Biochemist: The target is a phage protein from Brachybacterium: MSKKNNRKRYRLEEVRPAYEEAVGTEGGTVEFEGKNEKVYTFPHPLFMNDEQQEAMDDASSKYEICEVLLGDQYEEFVADGNSLDDLGMLFGVISRESQEKAQKVRLTRH

The starting nanobody, numbered sequentially along its chain, is: QVQLVESGGGLVQPGGSLRLSCAASRSLYGIDRVGWYRQAPGKERESVASHILSIITIYADSVKGRFTISRDNAKNTVYLQMNSLKPEDTAVYYCTTLEIAPLERSWGQGTQVTVSS

Computed backbone of the complex, before any changes:
């Protein structure tokens, strides 16, 4: 072992965890509390799967956006009297904050 | 509300290239989604390329490796570089933006791309 390659490289496995840490998500979801201290989740905008991203692209109303966000939780969320407008505002705040935080991500070259 | 104007469409032979431009009436900074859709005669409108939070880029499988979305923030302009064009790419191409909170989607008028020998 008289000579070692000193070329540094990135590790692909470090990319997703770095973005998750930067934007403050665990497992690519966001937990939030609605009425009666009930906990709901939605997929973080940077970690949606391809079907969710397509559904978001095709959405034409806040209701369609919220249906993508809540999935099976939609009926219960609305039935409990939660505001779809408030959910939309929360998602917008998370999206904007995440854009700012994600632009600061730095990866280690090994 | 964002006003969007597409340009750069036209007639091109198979294998050719075109660059579409979409001029926005104001800054695209902070817009959640910016993208290109297309609609061929008799078909449903389909997403071609999307740029999400200025970080993630998604392409339709049919255009991967051939099309590239980009933007010039100083000019409030979004581009679609289309290479290796095929007759199947013939469509009206639309620029679109989506803002969330308040929800607002804007569309351009579209620009025709025709790929024919």
């Amino acid at each position: 072992m008289s000579k070692k390659n000193n070329r540094k490289r990135y590790r692909l496995e470090e990319v997703r965890p770095a973005y998750e840490e930067a934007v403050g998500t665990e497992g690519g979801t966001v937990e939030f509390e609605g009425k009666n201290e009930k906990v709901y989740t939605f997929p973080h905008p940077l970690f949606m799967n391809d079907e969710q991203q397509e559904a978001m692209d095709d959405a034409s109303s806040k209701y369609e956006i919220c249906e993508v966000l809540l999935g099976d939780q939609y009926e219960e969320f609305v039935a409990d009297g939660n505001s779809l407008d408030d959910l939309g505002m929360l998602f917008g705040v998370i999206s904007r904050e995440s854009q700012e935080k994600a632009q600061k991500v730095r990866l280690t070259r090994h | 509300q964002v006003q969007l104007v597409e340009s750069g469409g036209g007639l091109v032979q198979p294998g050719g290239s075109l660059r579409l431009s979409c001029a926005a009436s104001r800054s695209l900074y902070g817009i959640d989604r910016v993208g290109w859709y297309r609609q061929a005669p008799g078909k449903e409108r389909e997403s071609v390329a999307s740029h999400i939070l200025s970080i993630i880029t998604i392409y339709a499988d049919s255009v991967k490796g051939r099309f590239t979305i980009s933007r010039d923030n100083a000019k409030n302009t979004v581009y679609l570089q289309m290479n290796s064009l095929k007759p199947e790419d013939t469509a009206v191409y639309y620029c679109t933006t989506l803002e969330i909170a308040p929800l607002e989607r804007s569309w351009g008028q579209g620009t025709q791309v025709t790929v024919s020998s």

Structural biologist: All structures and all shifts in binding here are computed predictions, unconfirmed by measurement.

Biochemist: The first design changes the binder's CDR3, with leucine 98 to methionine and arginine 105 to methionine. How does it fare?

Structural biologist: It scores below the starting design. Leu98 only grazes target Met56 and Ile65, while Arg105 hydrogen-bonds to the backbone of target Met56, Asp57 and Ala59. Methionine's side chain cannot donate those bonds, but the variant's position is too uncertain to assign blame.

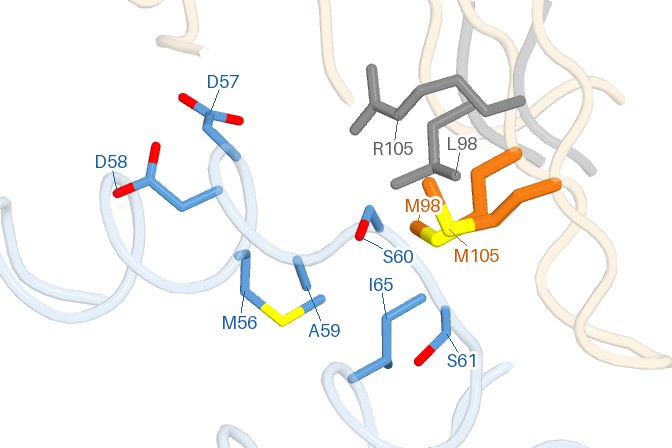
Arginine 105 and leucine 98 to methionine near target Met56, Asp57, Ala59 and Ile65, with old side chains gray, new ones orange and target residues blue. The close-ups each come from a single predicted structure, whose polar contacts are dashed; the description keeps to bonds found in a majority of the models.

Biochemist: What about arginine 33 to threonine in CDR1, with serine 54 to histidine in CDR2?

Structural biologist: Predicted affinity decreases. Binder Arg33 hydrogen-bonds to target Gln53, rests on Met56 and forms a salt bridge with Asp57; binder Ser54 hydrogen-bonds to target Gln99. No reliable pose emerges, though short, neutral threonine could not keep the salt bridge.

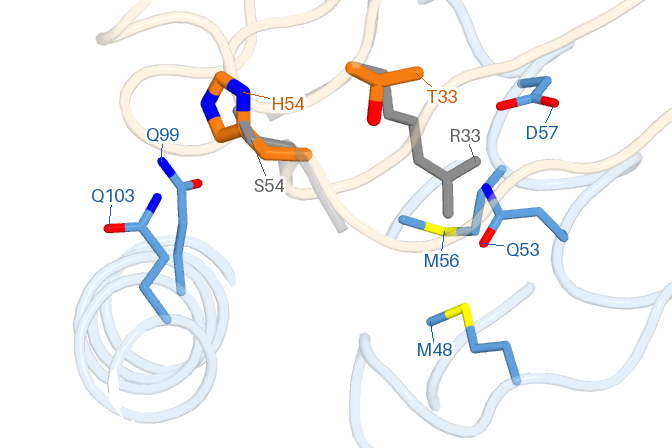
Arginine 33 to threonine and serine 54 to histidine, with target Gln53, Met56, Asp57 and Gln99.

Biochemist: And isoleucine 52 to proline, isoleucine 55 to leucine and arginine 105 to valine?

Structural biologist: That design underperforms in silico. In CDR2, Ile52 brushes target Pro45 and Gln53, and Ile55 lies against target Leu46 and Ala102. Proline may distort the loop and valine cannot replace arginine's hydrogen bonds, but the new contacts are unresolved.

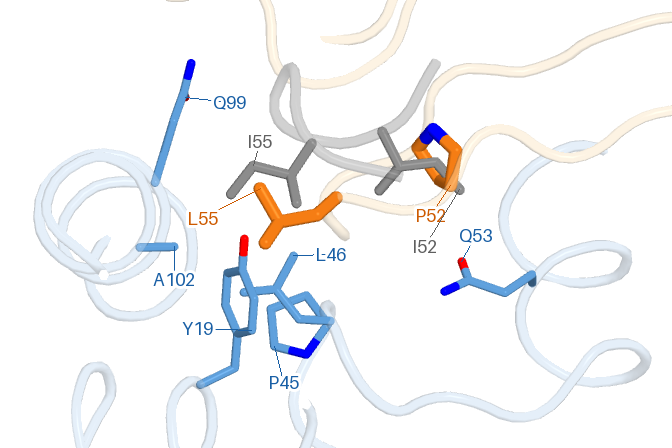
Isoleucine 55 to leucine and isoleucine 52 to proline, laid onto the earlier pose near target Pro45, Leu46, Gln53 and Ala102.

Biochemist: How about leucine 98 to valine with leucine 103 to tyrosine?

Structural biologist: The pair is predicted to be harmful. Binder Leu103, in CDR3, sits against target Ser61, Lys62 and Ile65. One side chain shrinks as the other grows, and without a dependable structure their effects cannot be separated.

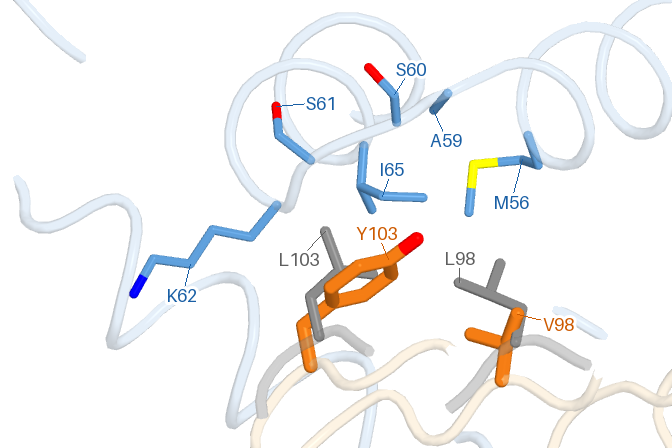
Leucine 103 to tyrosine and leucine 98 to valine, with target Met56, Ser61, Lys62 and Ile65.

Biochemist: What does serine 50 to aspartate do alone?

Structural biologist: It is predicted to destabilize the complex. Binder Ser50, in CDR2, hydrogen-bonds to target Asp57. The variant cannot be placed with confidence, but replacing a hydroxyl with a negative charge beside that carboxylate plausibly turns attraction into repulsion.

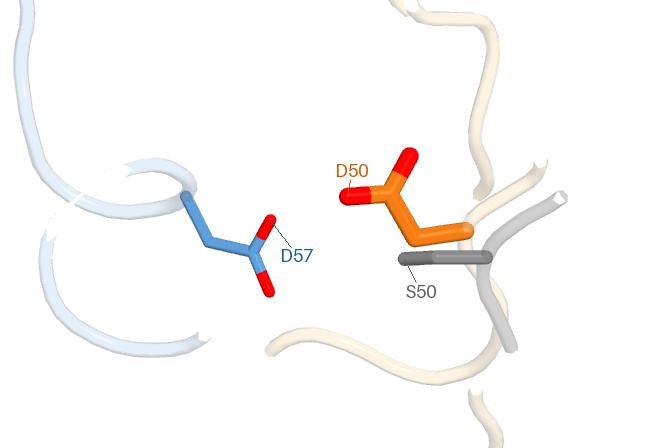
Serine 50 to aspartate beside target Asp57.

Biochemist: And aspartate 32 to asparagine, in CDR1?

Structural biologist: This is predicted to be harmless, scoring about level with the start, which remains the best design so far. Binder Asp32 hardly reaches target Ser95, whereas asparagine hydrogen-bonds to it. Meanwhile binder Ile55 loses contact with target Ala102, perhaps offsetting any gain.

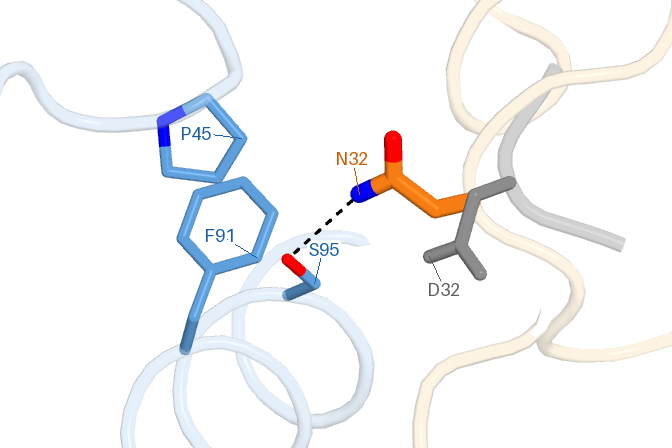
Aspartate 32 to asparagine, with target Pro45, Phe91 and Ser95.

Biochemist: What happens with just arginine 105 to serine?

Structural biologist: Predicted affinity decreases. The pose is uncertain, but serine is probably too short to reach the target backbone at Met56, Asp57 and Ala59. As a lone substitution, it suggests that the arginine itself matters.

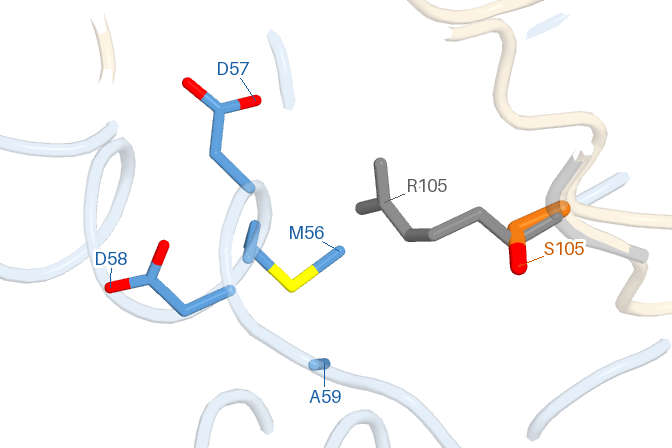
Arginine 105 to serine, laid onto the earlier pose near target Met56, Asp57 and Ala59.

Biochemist: How does serine 50 to lysine fare with leucine 103 to asparagine?

Structural biologist: It scores below the start, with no trustworthy pose. Lysine complements target Asp57 in charge but may be too long for serine's place, and polar asparagine seems a poor partner for target Ile65. Either could be responsible.

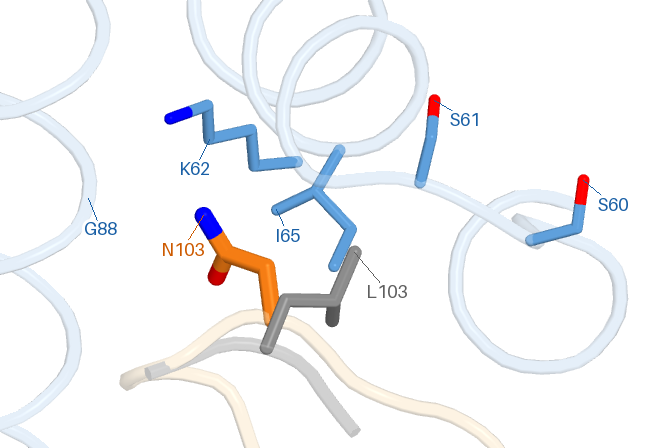
Leucine 103 to asparagine, with target Ser61, Lys62 and Ile65.

Biochemist: And leucine 103 to tyrosine by itself?

Structural biologist: It outperforms the start in silico and becomes the best design so far. The ring keeps leucine's contacts with target Ser61, Lys62 and Ile65, adds Ser60 and hydrogen-bonds to the Ala59 backbone, so it seems to fill this site more fully. Elsewhere, binder Leu53 gains a backbone hydrogen bond to target Gln99, while binder Arg105 loses its bond to target Met56. This also points to valine 98 as the liability in the earlier pairing.

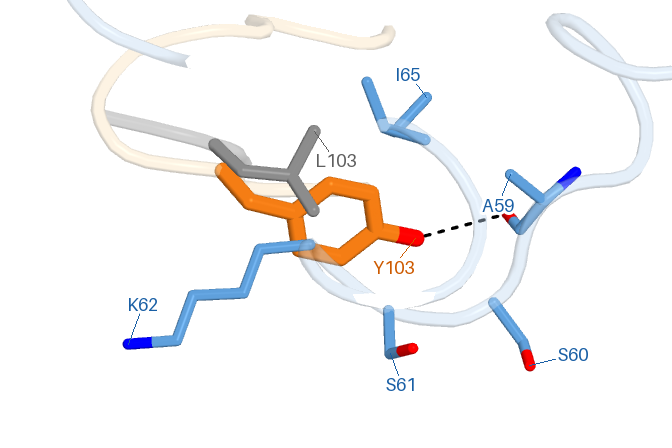
Leucine 103 to tyrosine, with target Ala59, Ser60, Ser61, Lys62 and Ile65.

Biochemist: From there, what about serine 54 to asparagine, tyrosine 103 to leucine and arginine 105 to serine?

Structural biologist: The design scores far below the best so far. Its contacts cannot be modelled reliably, but it gives up the helpful ring and repeats the harmful loss of arginine. The effect of altering binder Ser54, which bonds to target Gln99, remains unknown.

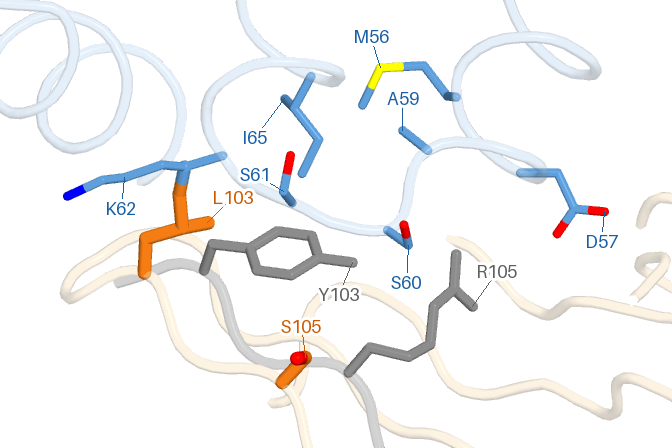
Tyrosine 103 to leucine and arginine 105 to serine, with target Asp57, Ala59, Lys62 and Ile65.

Biochemist: And isoleucine 58 to arginine, in CDR2, with tyrosine 103 to phenylalanine?

Structural biologist: Predicted affinity increases, so both carry forward. Binder Ile58 simply leans on target Gln53; arginine keeps that contact and adds a salt bridge to target Asp57 and a hydrogen bond to the Asp50 backbone, which suits this acidic patch. Phenylalanine retains tyrosine's packing without the bond to target Ala59. The hydroxyl looks dispensable, although neither substitution can claim the gain alone.

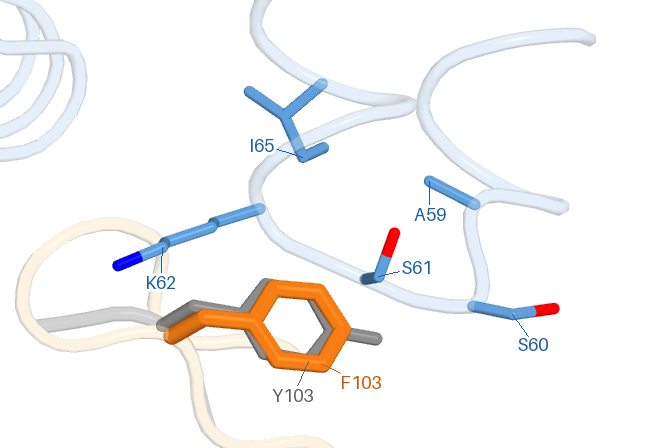
Tyrosine 103 to phenylalanine, with target Ala59, Ser60, Ser61, Lys62 and Ile65.

Biochemist: What follows from phenylalanine 103 to leucine with arginine 105 to lysine?

Structural biologist: Together they are predicted to destabilize the complex. Leucine touches target Ile65 and Gly88 and makes a backbone hydrogen bond with Lys62, but lacks the ring's packing along Ser60 to Lys62. Lysine keeps arginine's bonds to the target Asp57 and Ala59 backbone and adds others, to Met56 and Ser60. Those may not make up for the ring, or for binder Ile100 leaving target Phe91.

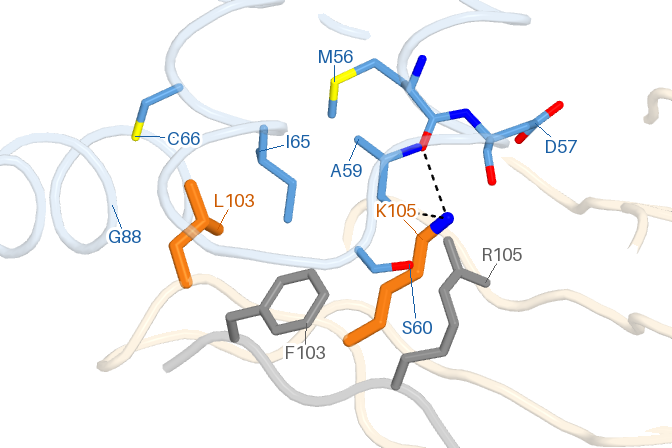
Phenylalanine 103 to leucine and arginine 105 to lysine, with target Met56, Asp57, Ala59, Ile65 and Gly88.

Biochemist: How about isoleucine 55 to leucine with phenylalanine 103 to histidine?

Structural biologist: Predicted affinity decreases sharply. Binder Leu55 still meets target Leu46 but loses isoleucine's contact with Gln99. Histidine keeps target Ser61, Lys62 and Ile65 but not Ser60, and binder Arg58 loses its bond to target Asp50. A smaller, more polar ring may suit the site poorly, though these modest changes do not fully explain the drop.

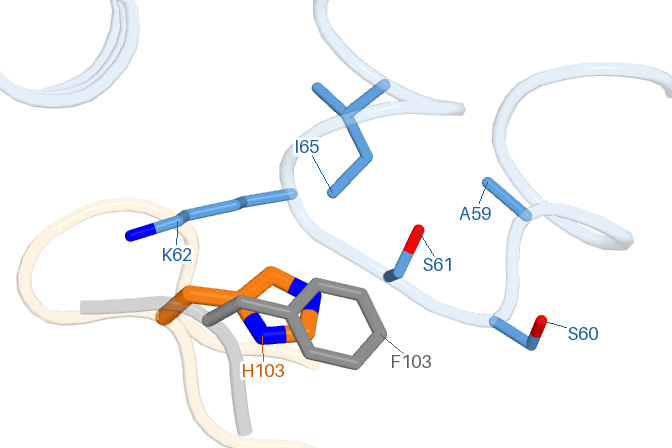
Phenylalanine 103 to histidine, with target Ser60, Ser61, Lys62 and Ile65.

Biochemist: And leucine 53 to glutamate in CDR2, with alanine 101 to threonine in CDR3?

Structural biologist: That design underperforms badly in silico. Glutamate keeps leucine's packing against target Pro45, Leu46 and Ser95 and hydrogen-bonds to Ser95 and Gln99. Threonine keeps alanine's contacts with target Gly88 and Met89 and bonds to the Gly88 backbone. Added bonds do not account for a loss; my inference is that burying polar groups, especially a charge beside target Leu46, costs more than they return.

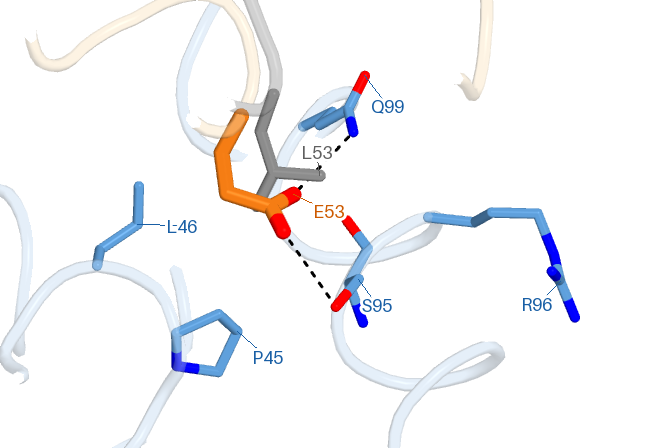
Leucine 53 to glutamate, with target Pro45, Leu46, Ser95 and Gln99.

Biochemist: What about aspartate 32 to tyrosine, isoleucine 100 to methionine and proline 102 to lysine?

Structural biologist: The combination is predicted to be helpful and becomes the best design so far. Where aspartate made little contact, binder Tyr32 lies against target Pro45, Met56 and Phe91 and hydrogen-bonds to the Pro45 backbone. In CDR3, Met100 trades isoleucine's contacts with target Ile65 and Phe91 for Ser95, and Lys102 just skims target Lys62, where proline had no stable partner. Covering that hydrophobic patch with tyrosine is a plausible explanation, but the substitution is never isolated.

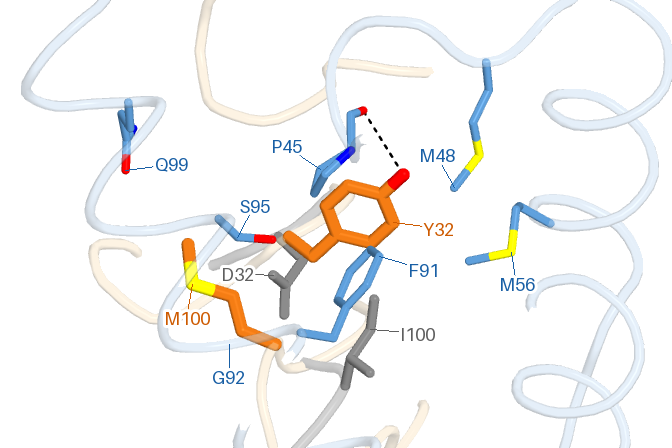
Isoleucine 100 to methionine and aspartate 32 to tyrosine, with target Pro45, Met56, Phe91 and Ser95.

Biochemist: And methionine 100 to threonine with arginine 105 to serine?

Structural biologist: It scores below the best design so far. Threonine touches target Phe91 and Gly92 instead of Ser95. Serine finds no lasting partner, whereas arginine bonds to the target Met56 and Ala59 backbone. Binder Arg33 also loses its bonds to target Gln53. The result fits the earlier cost of serine 105, leaving threonine's share unclear.

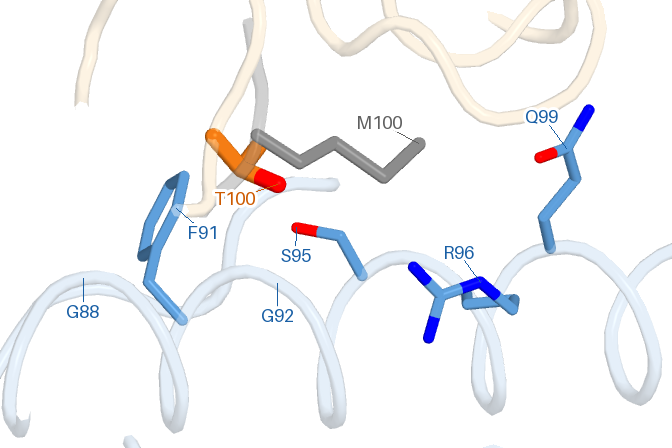
Methionine 100 to threonine, with target Phe91, Gly92 and Ser95.

Biochemist: Which design is best overall?

Structural biologist: The one carrying Tyr32, Arg58, Met100, Lys102 and Phe103. It scores far above the start, and its interface is predicted with confidence.

Its sequence is: QVQLVESGGGLVQPGGSLRLSCAASRSLYGIYRVGWYRQAPGKERESVASHILSIITRYADSVKGRFTISRDNAKNTVYLQMNSLKPEDTAVYYCTTLEMAKFERSWGQGTQVTVSS

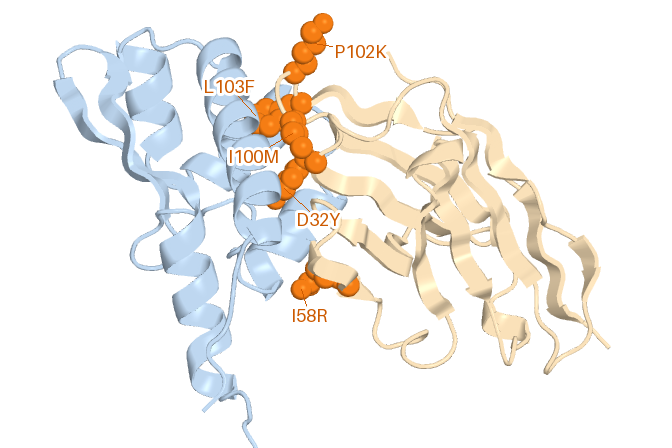
The final complex, with the target pale blue, the binder pale orange and side chains that differ from the start as orange spheres.

Biochemist: So what does this target want from a binder?

Structural biologist: Along the target's acidic stretch, the predictions favor hydrogen-bond donors and well-placed positive charge. Binder Arg33, Ser50 and framework Tyr37 converge on target Asp57. Binder Arg58 now forms its salt bridge with target Asp50, and binder Arg105 reaches the target backbone at Met56 and Ala59.

Elsewhere they favor large, mostly nonpolar side chains. Binder position 103 suits phenylalanine or tyrosine, with the final ring against target Lys62, Ile65, Cys66, Leu69, Gly88 and Phe91. Binder Tyr32 covers target Pro45, Met56 and Phe91, binder Leu98 meets target Ile65, and binder Leu53, Ile55 and Ile56 gather around target Leu46. At the edge, binder Tyr29 contacts target Arg96 and Glu100.

They disfavor aspartate at binder position 50, serine at 105 and, alongside Tyr103, valine at 98. Less certainly, since these come only in combinations, they argue against removing Arg33, a charge at 53, and smaller polar residues at 103. Extra hydrogen bonds alone do not ensure higher predicted affinity.